Biochemist: The target is an HPt domain-containing protein from Spirochaetaceae, possibly just one domain of it: MNHYTQRFERFVARFSGHEEVVARMAGLFLQDAPRRLDEIDSGYRERDWERVITAAHSLVNIAGTMQAFEAAEQARKLEAAVRARAYAEIPQLSSCLQSDLQQALQVVHSYSEASV

The starting binder is a nanobody, numbered sequentially along its chain: QVQLQESGGGSVQAGGSLRLSCVASGSISSIDLMDWYRQAPGKQRELVAGISSSGNIEYGDFVKGRFTISRDNAKNTVYLQMDSLKPEDTAVYYCAAFVTTRSGIITAYWGHGTQVTVSS

Backbone model:
């Protein structure tokens, strides 16, 4: 079992009786996290470092709220690397971030479908 | 809009005790959950204990009765009493508050963390 799956399920269970809040949170995550990843990719290609920083910072907040702490840590490292002008580190950090976020996105998507 | 300040960290020998405090300020009436998390170097952040606005309590599996969470609503403070400490409890401990906004969105606020070090 995926560590994130168990952590996320325990977290949402703490909102018993407020399923609409959880559904809205999950929906926003499924919509916003992929957009921020796209903004990081396009910002890196265009050397728009402010756009990369802004998107990474947003992912720290989004992922942290969703208990996706691995993704949040990768996003934080990516933001720090851009601020330090350590641009050679960005492709690997972005790949790790994408992998961690896709894992979280799959879990949240499956949860949302099962909660019909 | 929520600020969290942790205190009470430090160094102790195995078997010892520490009491952590987290004081919340700002828009505190909207806080749904007040939690303690921890993160050791190279490890993922994990829930230690949490308490809801209705008083429901959750503990991480590793706690096994060694820690107790409580709150003082008059002081907007959440406490973590940590007894029977082990070297594997060494980590930075973070306070977190989870808030549902008026639009129904959950947002997390985090403290800066307080170091706990347990020597064998």
């Amino acid at each position: 079992m995926n560590h994130y799956t168990q952590r996320f399920e325990r977290f949402v269970a703490r909102f018993s009786g407020h399923e609409e809040v959880v559904a809205r949170m999950a929906g926003l995550f499924l919509q916003d996290a992929p957009r921020r990843l796209d903004e990081i990719d396009s910002g890196y290609r265009e050397r728009d470092w402010e756009r990369v920083i802004t998107a990474a910072h947003s992912l720290v907040n989004i992922a942290g709220t969703m208990q996706a702490f691995e993704a949040a840590e990768q996003a934080r490292k990516l933001e720090a690397a851009v601020r330090a002008r350590a641009y050679a580190e960005i492709p690997q950090l972005s790949s790790c971030l994408q992998s961690d976020l896709q894992q979280a996105l799959q879990v949240v998507h499956s949860y949302s479908e099962a909660s019909v | 809009q929520v600020q969290l300040q942790e205190s009470g960290g430090g160094s102790v020998q195995a078997g010892g005790s520490l009491r952590l405090s987290c004081v919340a300020s700002g828009s505190i009436s909207s806080i749904d959950l007040m939690d303690w998390y921890r993160q050791a170097p190279g490890k993922q952040r994990e829930l230690v204990a949490g308490i809801s606005s209705s008083g429901n309590i959750e503990y991480g599996d590793f706690v096994k009765g060694r820690f107790t969470i409580s709150r003082d609503n008059a002081k907007n403070t959440v406490y973590l009493q940590m007894d029977s400490l082990k070297p594997e409890d060494t980590a930075v401990y973070y306070c977190a508050a989870f808030v549902t906004t008026r639009s129904g969105i959950i947002t997390a606020y985090w403290g800066h963390g307080t170091q706990v070090t347990v020597s064998s």

Structural biologist: Every structure and binding effect we discuss is predicted by computation, not measured.

Biochemist: In the binder's CDR1, Asp35 forms a salt bridge with the target's Arg14. What does D35S do?

Structural biologist: It is predicted to weaken binding greatly, and the variant has no reliable placement on the target. Serine is shorter and uncharged, so the lost charge pairing is the likely cause.

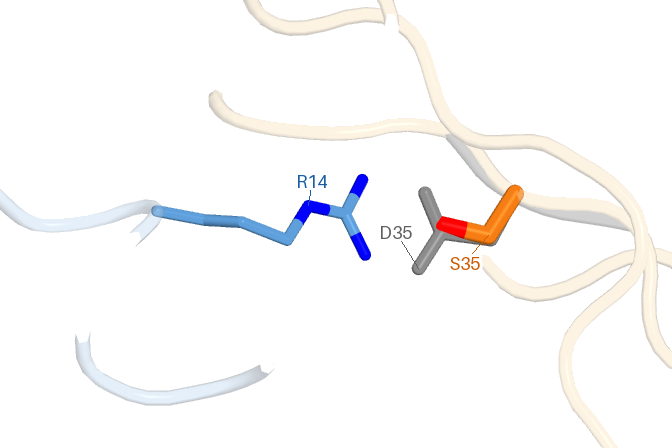
D35S beside the target's Arg14, overlaid on the earlier pose, with the old side chain gray, the new one orange and target residues blue. Dashes in these pictures mark polar contacts in a single prediction; a bond that most other predictions lack is treated as absent in the text.

Biochemist: Thr107, in CDR3, only grazes the target's Thr65. What about T107G?

Structural biologist: The score is essentially unchanged, so the starting design remains the incumbent, the best so far. Glycine makes no lasting contact. Elsewhere, gains and losses may cancel: the binder's Ile106, for instance, exchanges the target's Phe15 for Arg24.

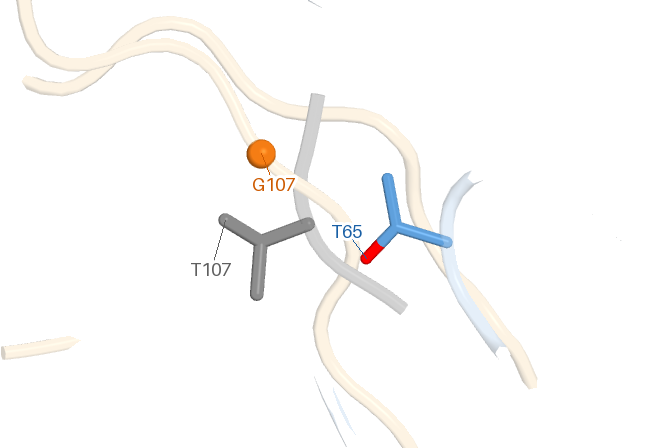
T107G with the target's Thr65.

Biochemist: Leu33, in CDR1, rests against the target's Arg14 and Phe15. How does L33R fare?

Structural biologist: It is far inferior by the score, and no convincing complex emerges. A long, positive side chain probably suits neither the greasy phenylalanine ring nor the arginine beside it.

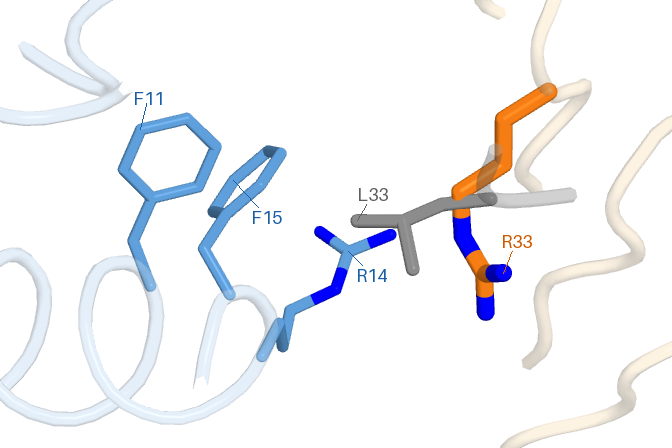
L33R with the target's Phe11, Arg14 and Phe15.

Biochemist: Gly50, in CDR2, just brushes the target's Arg14. What happens with G50E?

Structural biologist: Expect it to hurt badly. The binding arrangement becomes uncertain. Although glutamate could in principle pair with arginine, there may be too little room where glycine sits.

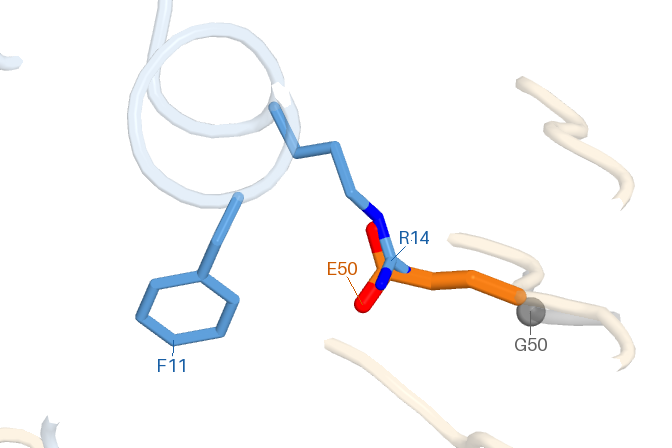
G50E overlaid on the earlier pose, with the target's Phe11 and Arg14.

Biochemist: Back at Leu33, which lies against the target's Arg14 and Phe15, what does L33E give?

Structural biologist: Predicted binding is much weaker, again without a dependable pose. Since both charges fare poorly, this position seems to need nonpolar packing more than a partner for the arginine.

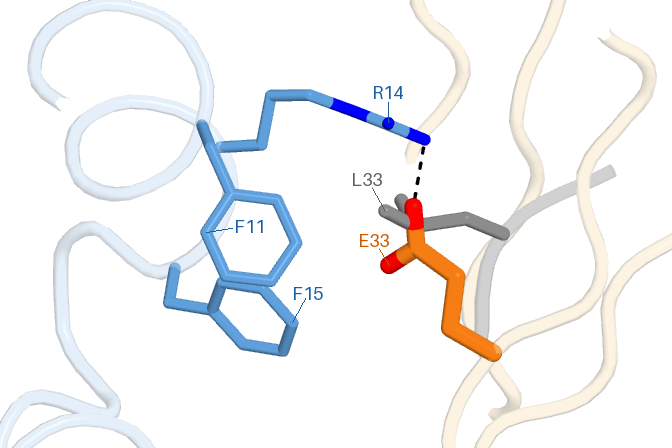
L33E with the target's Phe11, Arg14 and Phe15.

Biochemist: And T107S, at the threonine that grazes the target's Thr65?

Structural biologist: That variant is inferior by the score. Serine keeps no stable contact, while the binder's Glu58 comes to lie against the target's Arg14. The contacts don't explain why serine costs something when glycine does not.

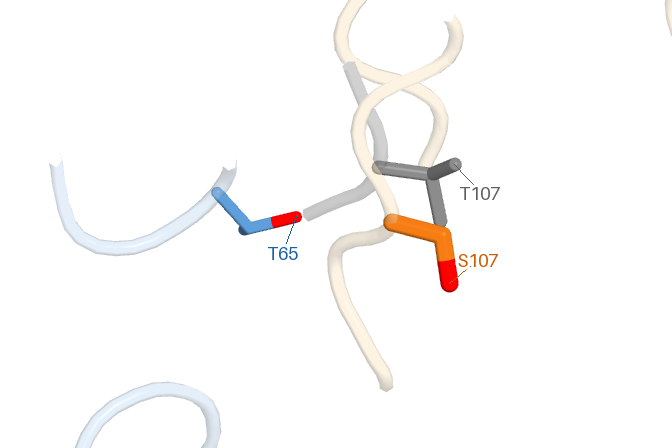
T107S with the target's Thr65.

Biochemist: Phe98, in CDR3, sits against the target's Phe11. What is the effect of F98W?

Structural biologist: It is predicted to strengthen binding, and this variant becomes the incumbent. Tryptophan keeps the Phe11 contact and hydrogen-bonds to the backbone of the target's Thr65. Its ring NH, which phenylalanine lacks, plausibly adds a polar anchor to the aromatic packing. The binder's Thr107 also gains a hydrogen bond to Thr65, though its Arg45 slips away from the target's Phe69.

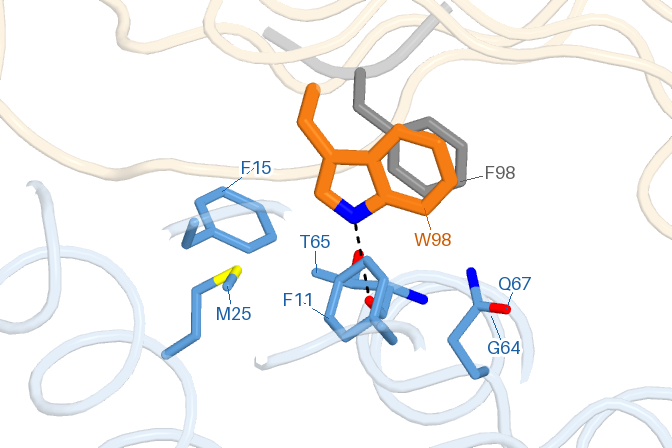
F98W among the target's Phe11, Phe15, Met25, Gly64, Thr65 and Gln67.

Biochemist: In this incumbent, Asp32 of CDR1 leans on the target's Phe15. How does D32N compare?

Structural biologist: It is expected to help, so it joins F98W in the incumbent. Asparagine hardly reaches Phe15, and the binder's Arg45 returns to the target's Phe69. The benefit may come from removing a charge beside a hydrophobic ring, where aspartate would give up water for little return.

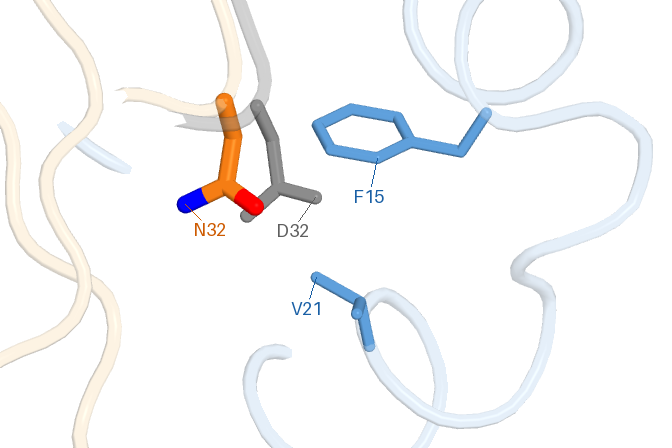
D32N with the target's Phe15 and Val21.

Biochemist: With Asn32 only skimming the target's Phe15, what does N32Y do?

Structural biologist: The two score about the same, and asparagine stays. Tyrosine lies against the target's Phe15 and Val21, but the added contact brings no clear advantage. That fits the idea that neutrality matters more than size here.

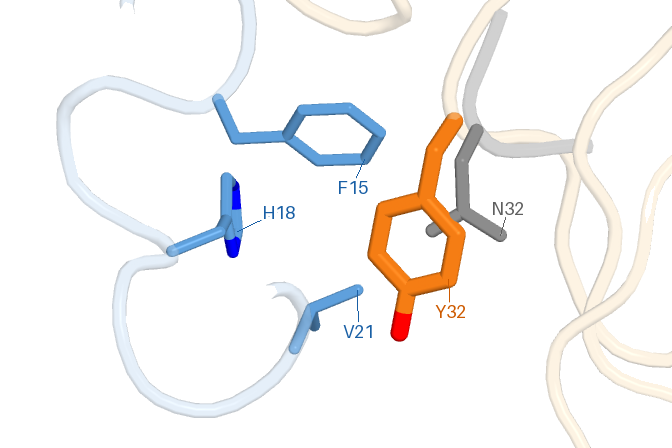
N32Y with the target's Phe15, His18 and Val21.

Biochemist: Leu33 now nestles against the target's Phe11, Arg14 and Phe15. What about L33F?

Structural biologist: The substitution is expected to hurt a great deal. Phenylalanine touches the same residues, and the binder's Glu58 even gains a salt bridge to Arg14, so the contacts don't account for the drop. Perhaps a rigid, flat ring fits less well than branched leucine. Being hydrophobic is apparently not enough.

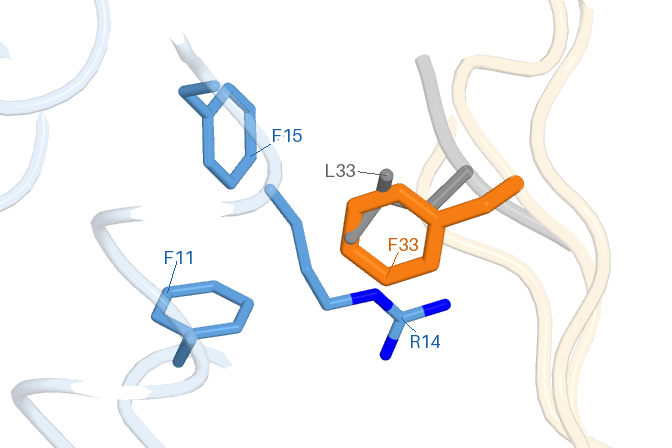
L33F with the target's Phe11, Arg14 and Phe15.

Biochemist: Trp98 meets the target's Phe11 and hydrogen-bonds to the Thr65 backbone. How does W98I do?

Structural biologist: By the score it is far inferior, and its position on the target is unresolved. Isoleucine offers neither a broad aromatic face nor a side-chain hydrogen-bond donor, so it probably replaces neither interaction.

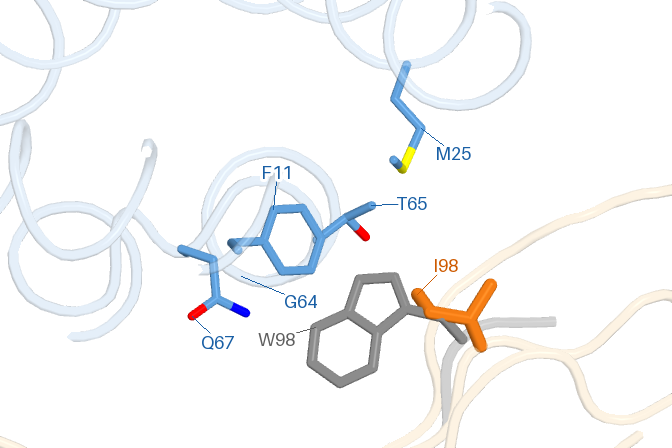
W98I overlaid on the earlier pose, with the target's Phe11, Met25, Gly64, Thr65 and Gln67.

Biochemist: Glu58, in CDR2, forms a salt bridge with the target's Arg10 and lies along Arg14. What does E58D change?

Structural biologist: It is predicted to weaken binding. Aspartate retains both contacts, and the backbone of the binder's Tyr59 adds a hydrogen bond to Arg10. No lost contact explains the result, though the shorter side chain may reach the arginines with poorer geometry.

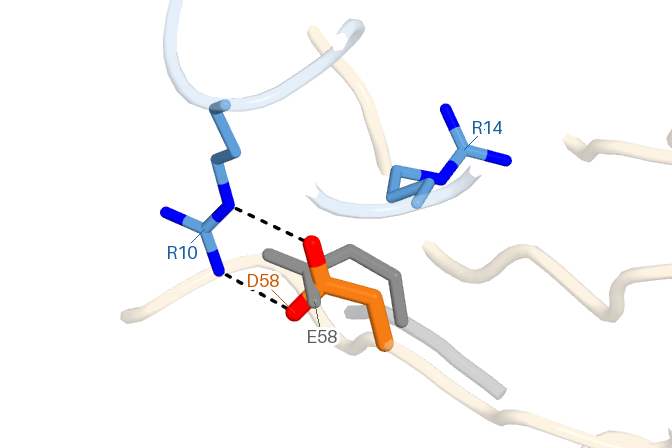
E58D with the target's Arg10 and Arg14.

Biochemist: What if Trp98, with its contacts to the target's Phe11 and Thr65 backbone, is changed by W98Q?

Structural biologist: Modelled binding weakens sharply, and no trustworthy pose appears. Glutamine can donate a hydrogen bond, but that capacity seems insufficient without a large ring to fill the hydrophobic site.

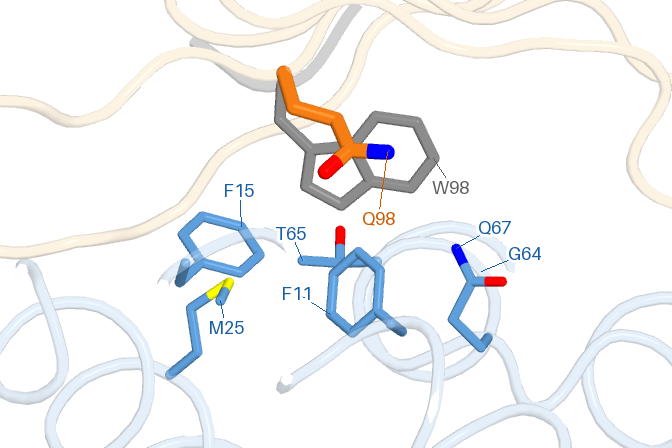
W98Q overlaid on the earlier pose, with the target's Phe11, Phe15, Met25, Gly64, Thr65 and Gln67.

Biochemist: Gly50 still makes only glancing contact with the target's Arg14. What does G50Y do?

Structural biologist: It should hurt severely, according to the prediction. Tyrosine presses against Arg14, which also picks up the binder's Tyr37 and Leu47 but loses its Glu58. The binder's Leu33 loses the target's Phe11 too. Together with the glutamate result, this suggests that bulk here disturbs the arrangement around Arg14.

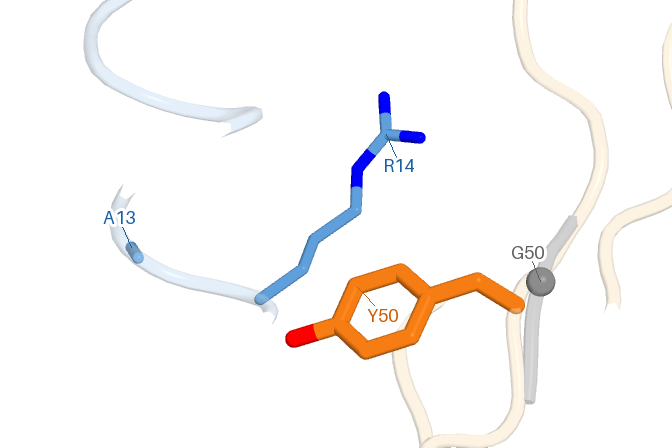
G50Y with the target's Ala13 and Arg14.

Biochemist: Thr100, in CDR3, has no persistent target contact in the incumbent. How about T100R?

Structural biologist: The variant comes out inferior by the score. The new arginine sits near the target's Arg24, so repulsion between positive charges is the likely reason. Even a position with no contacts can bring a long side chain within range of the target.

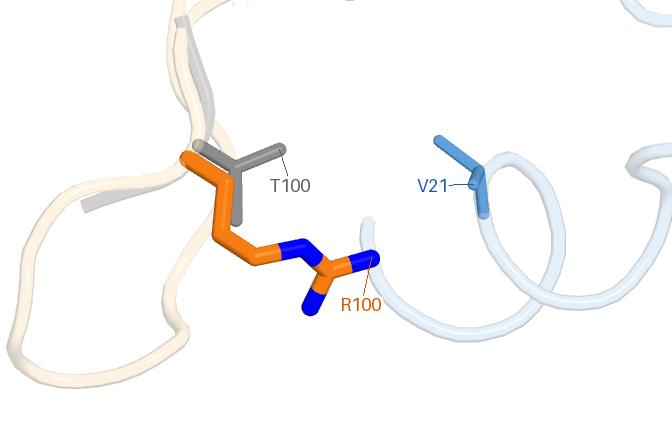
T100R with the target's Val21.

Biochemist: And W98L, replacing the tryptophan that engages the target's Phe11 and Thr65 backbone?

Structural biologist: It is predicted to weaken binding drastically. The binder adopts a different pose, with leucine against the target's Phe15, Val21 and Met25. Like isoleucine and glutamine, leucine does not preserve the original arrangement, which suggests that an aromatic ring here holds it in place.

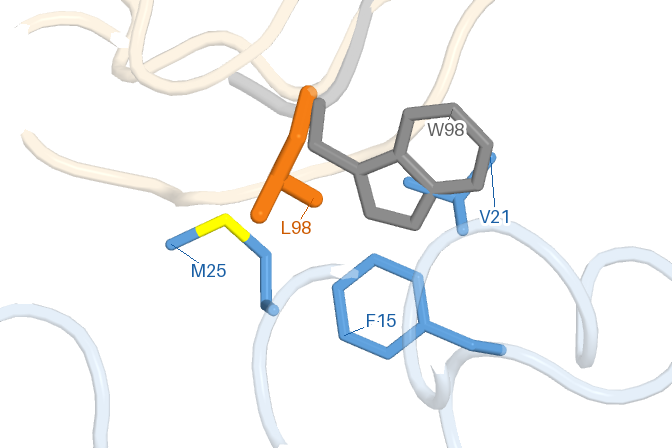
W98L with the target's Phe15, Val21 and Met25, the old binder overlaid on the new pose.

Biochemist: Ala108, in CDR3, lies against the target's Thr65 and hydrogen-bonds to it through its own backbone. What comes of A108L?

Structural biologist: It is much inferior by the score. Leucine keeps those contacts and reaches the target's Gly64. However, the binder loses Thr107's hydrogen bond to Thr65, Asp61's salt bridge to Arg10 and Arg45's contact with Phe69. The extra bulk may wedge the surfaces apart.

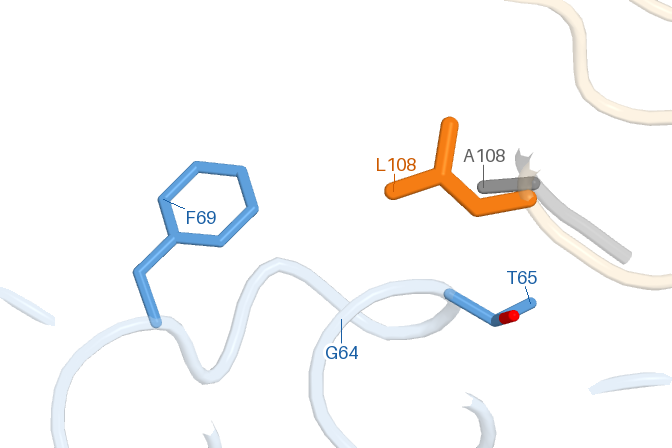
A108L with the target's Gly64, Thr65 and Phe69.

Biochemist: Thr107 now hydrogen-bonds to the target's Asn61 and Thr65. What does T107G do in this incumbent?

Structural biologist: Here it is superior by the score and is carried forward. Glycine only grazes Thr65, but the binder's Trp98 gains the target's Phe15 and Met25, and its Asn32 settles against Phe15. Removing the side chain may let the loop seat tryptophan more fully. That would fit the lack of benefit when position 98 is phenylalanine, although position 32 also differs between the two backgrounds.

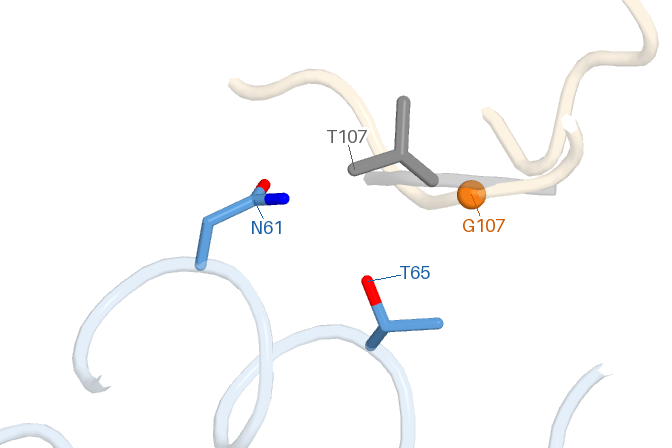
T107G with the target's Asn61 and Thr65.

Biochemist: Which design is best overall?

Structural biologist: The one combining D32N, F98W and T107G. It is far superior to the start by the score, and its interface is predicted with confidence. Its sequence is: QVQLQESGGGSVQAGGSLRLSCVASGSISSINLMDWYRQAPGKQRELVAGISSSGNIEYGDFVKGRFTISRDNAKNTVYLQMDSLKPEDTAVYYCAAWVTTRSGIIGAYWGHGTQVTVSS

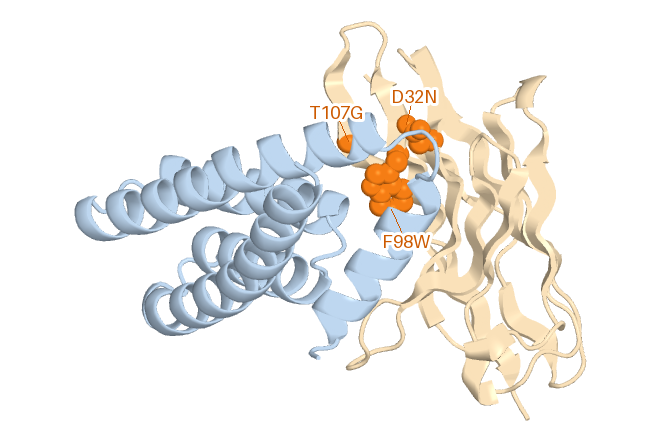
The final complex, with the target pale blue, the binder pale orange and the side chains that differ from the start as orange spheres.

Biochemist: What does this target want from a binder?

Structural biologist: The predictions favor nonpolar packing on the target's Phe11, Phe15, Val21 and Met25. Binder position 98 prefers a large aromatic, best a tryptophan that also hydrogen-bonds to the target's Thr65 backbone. Position 33 prefers leucine, and position 32 a neutral residue. For the target's Arg14 and Arg10, the models favor acidic partners: aspartate at binder position 35 and glutamate at 58.

They also favor small binder residues where room seems limited: glycine at 50, alanine at 108 and, alongside Trp98 and Asn32, glycine at 107. The binder's Ile106 covers the target's Val21, Arg24 and Met25, while framework residues Tyr37, Gln44, Arg45 and Trp110 surround the target's Phe69, though no variant tests those positions.

The predictions argue against losing the acid at 35, shortening it at 58, placing a charge or phenylalanine at 33, adding bulk at 50 or 108, giving up the ring at 98, or bringing a positive charge near the target's Arg24.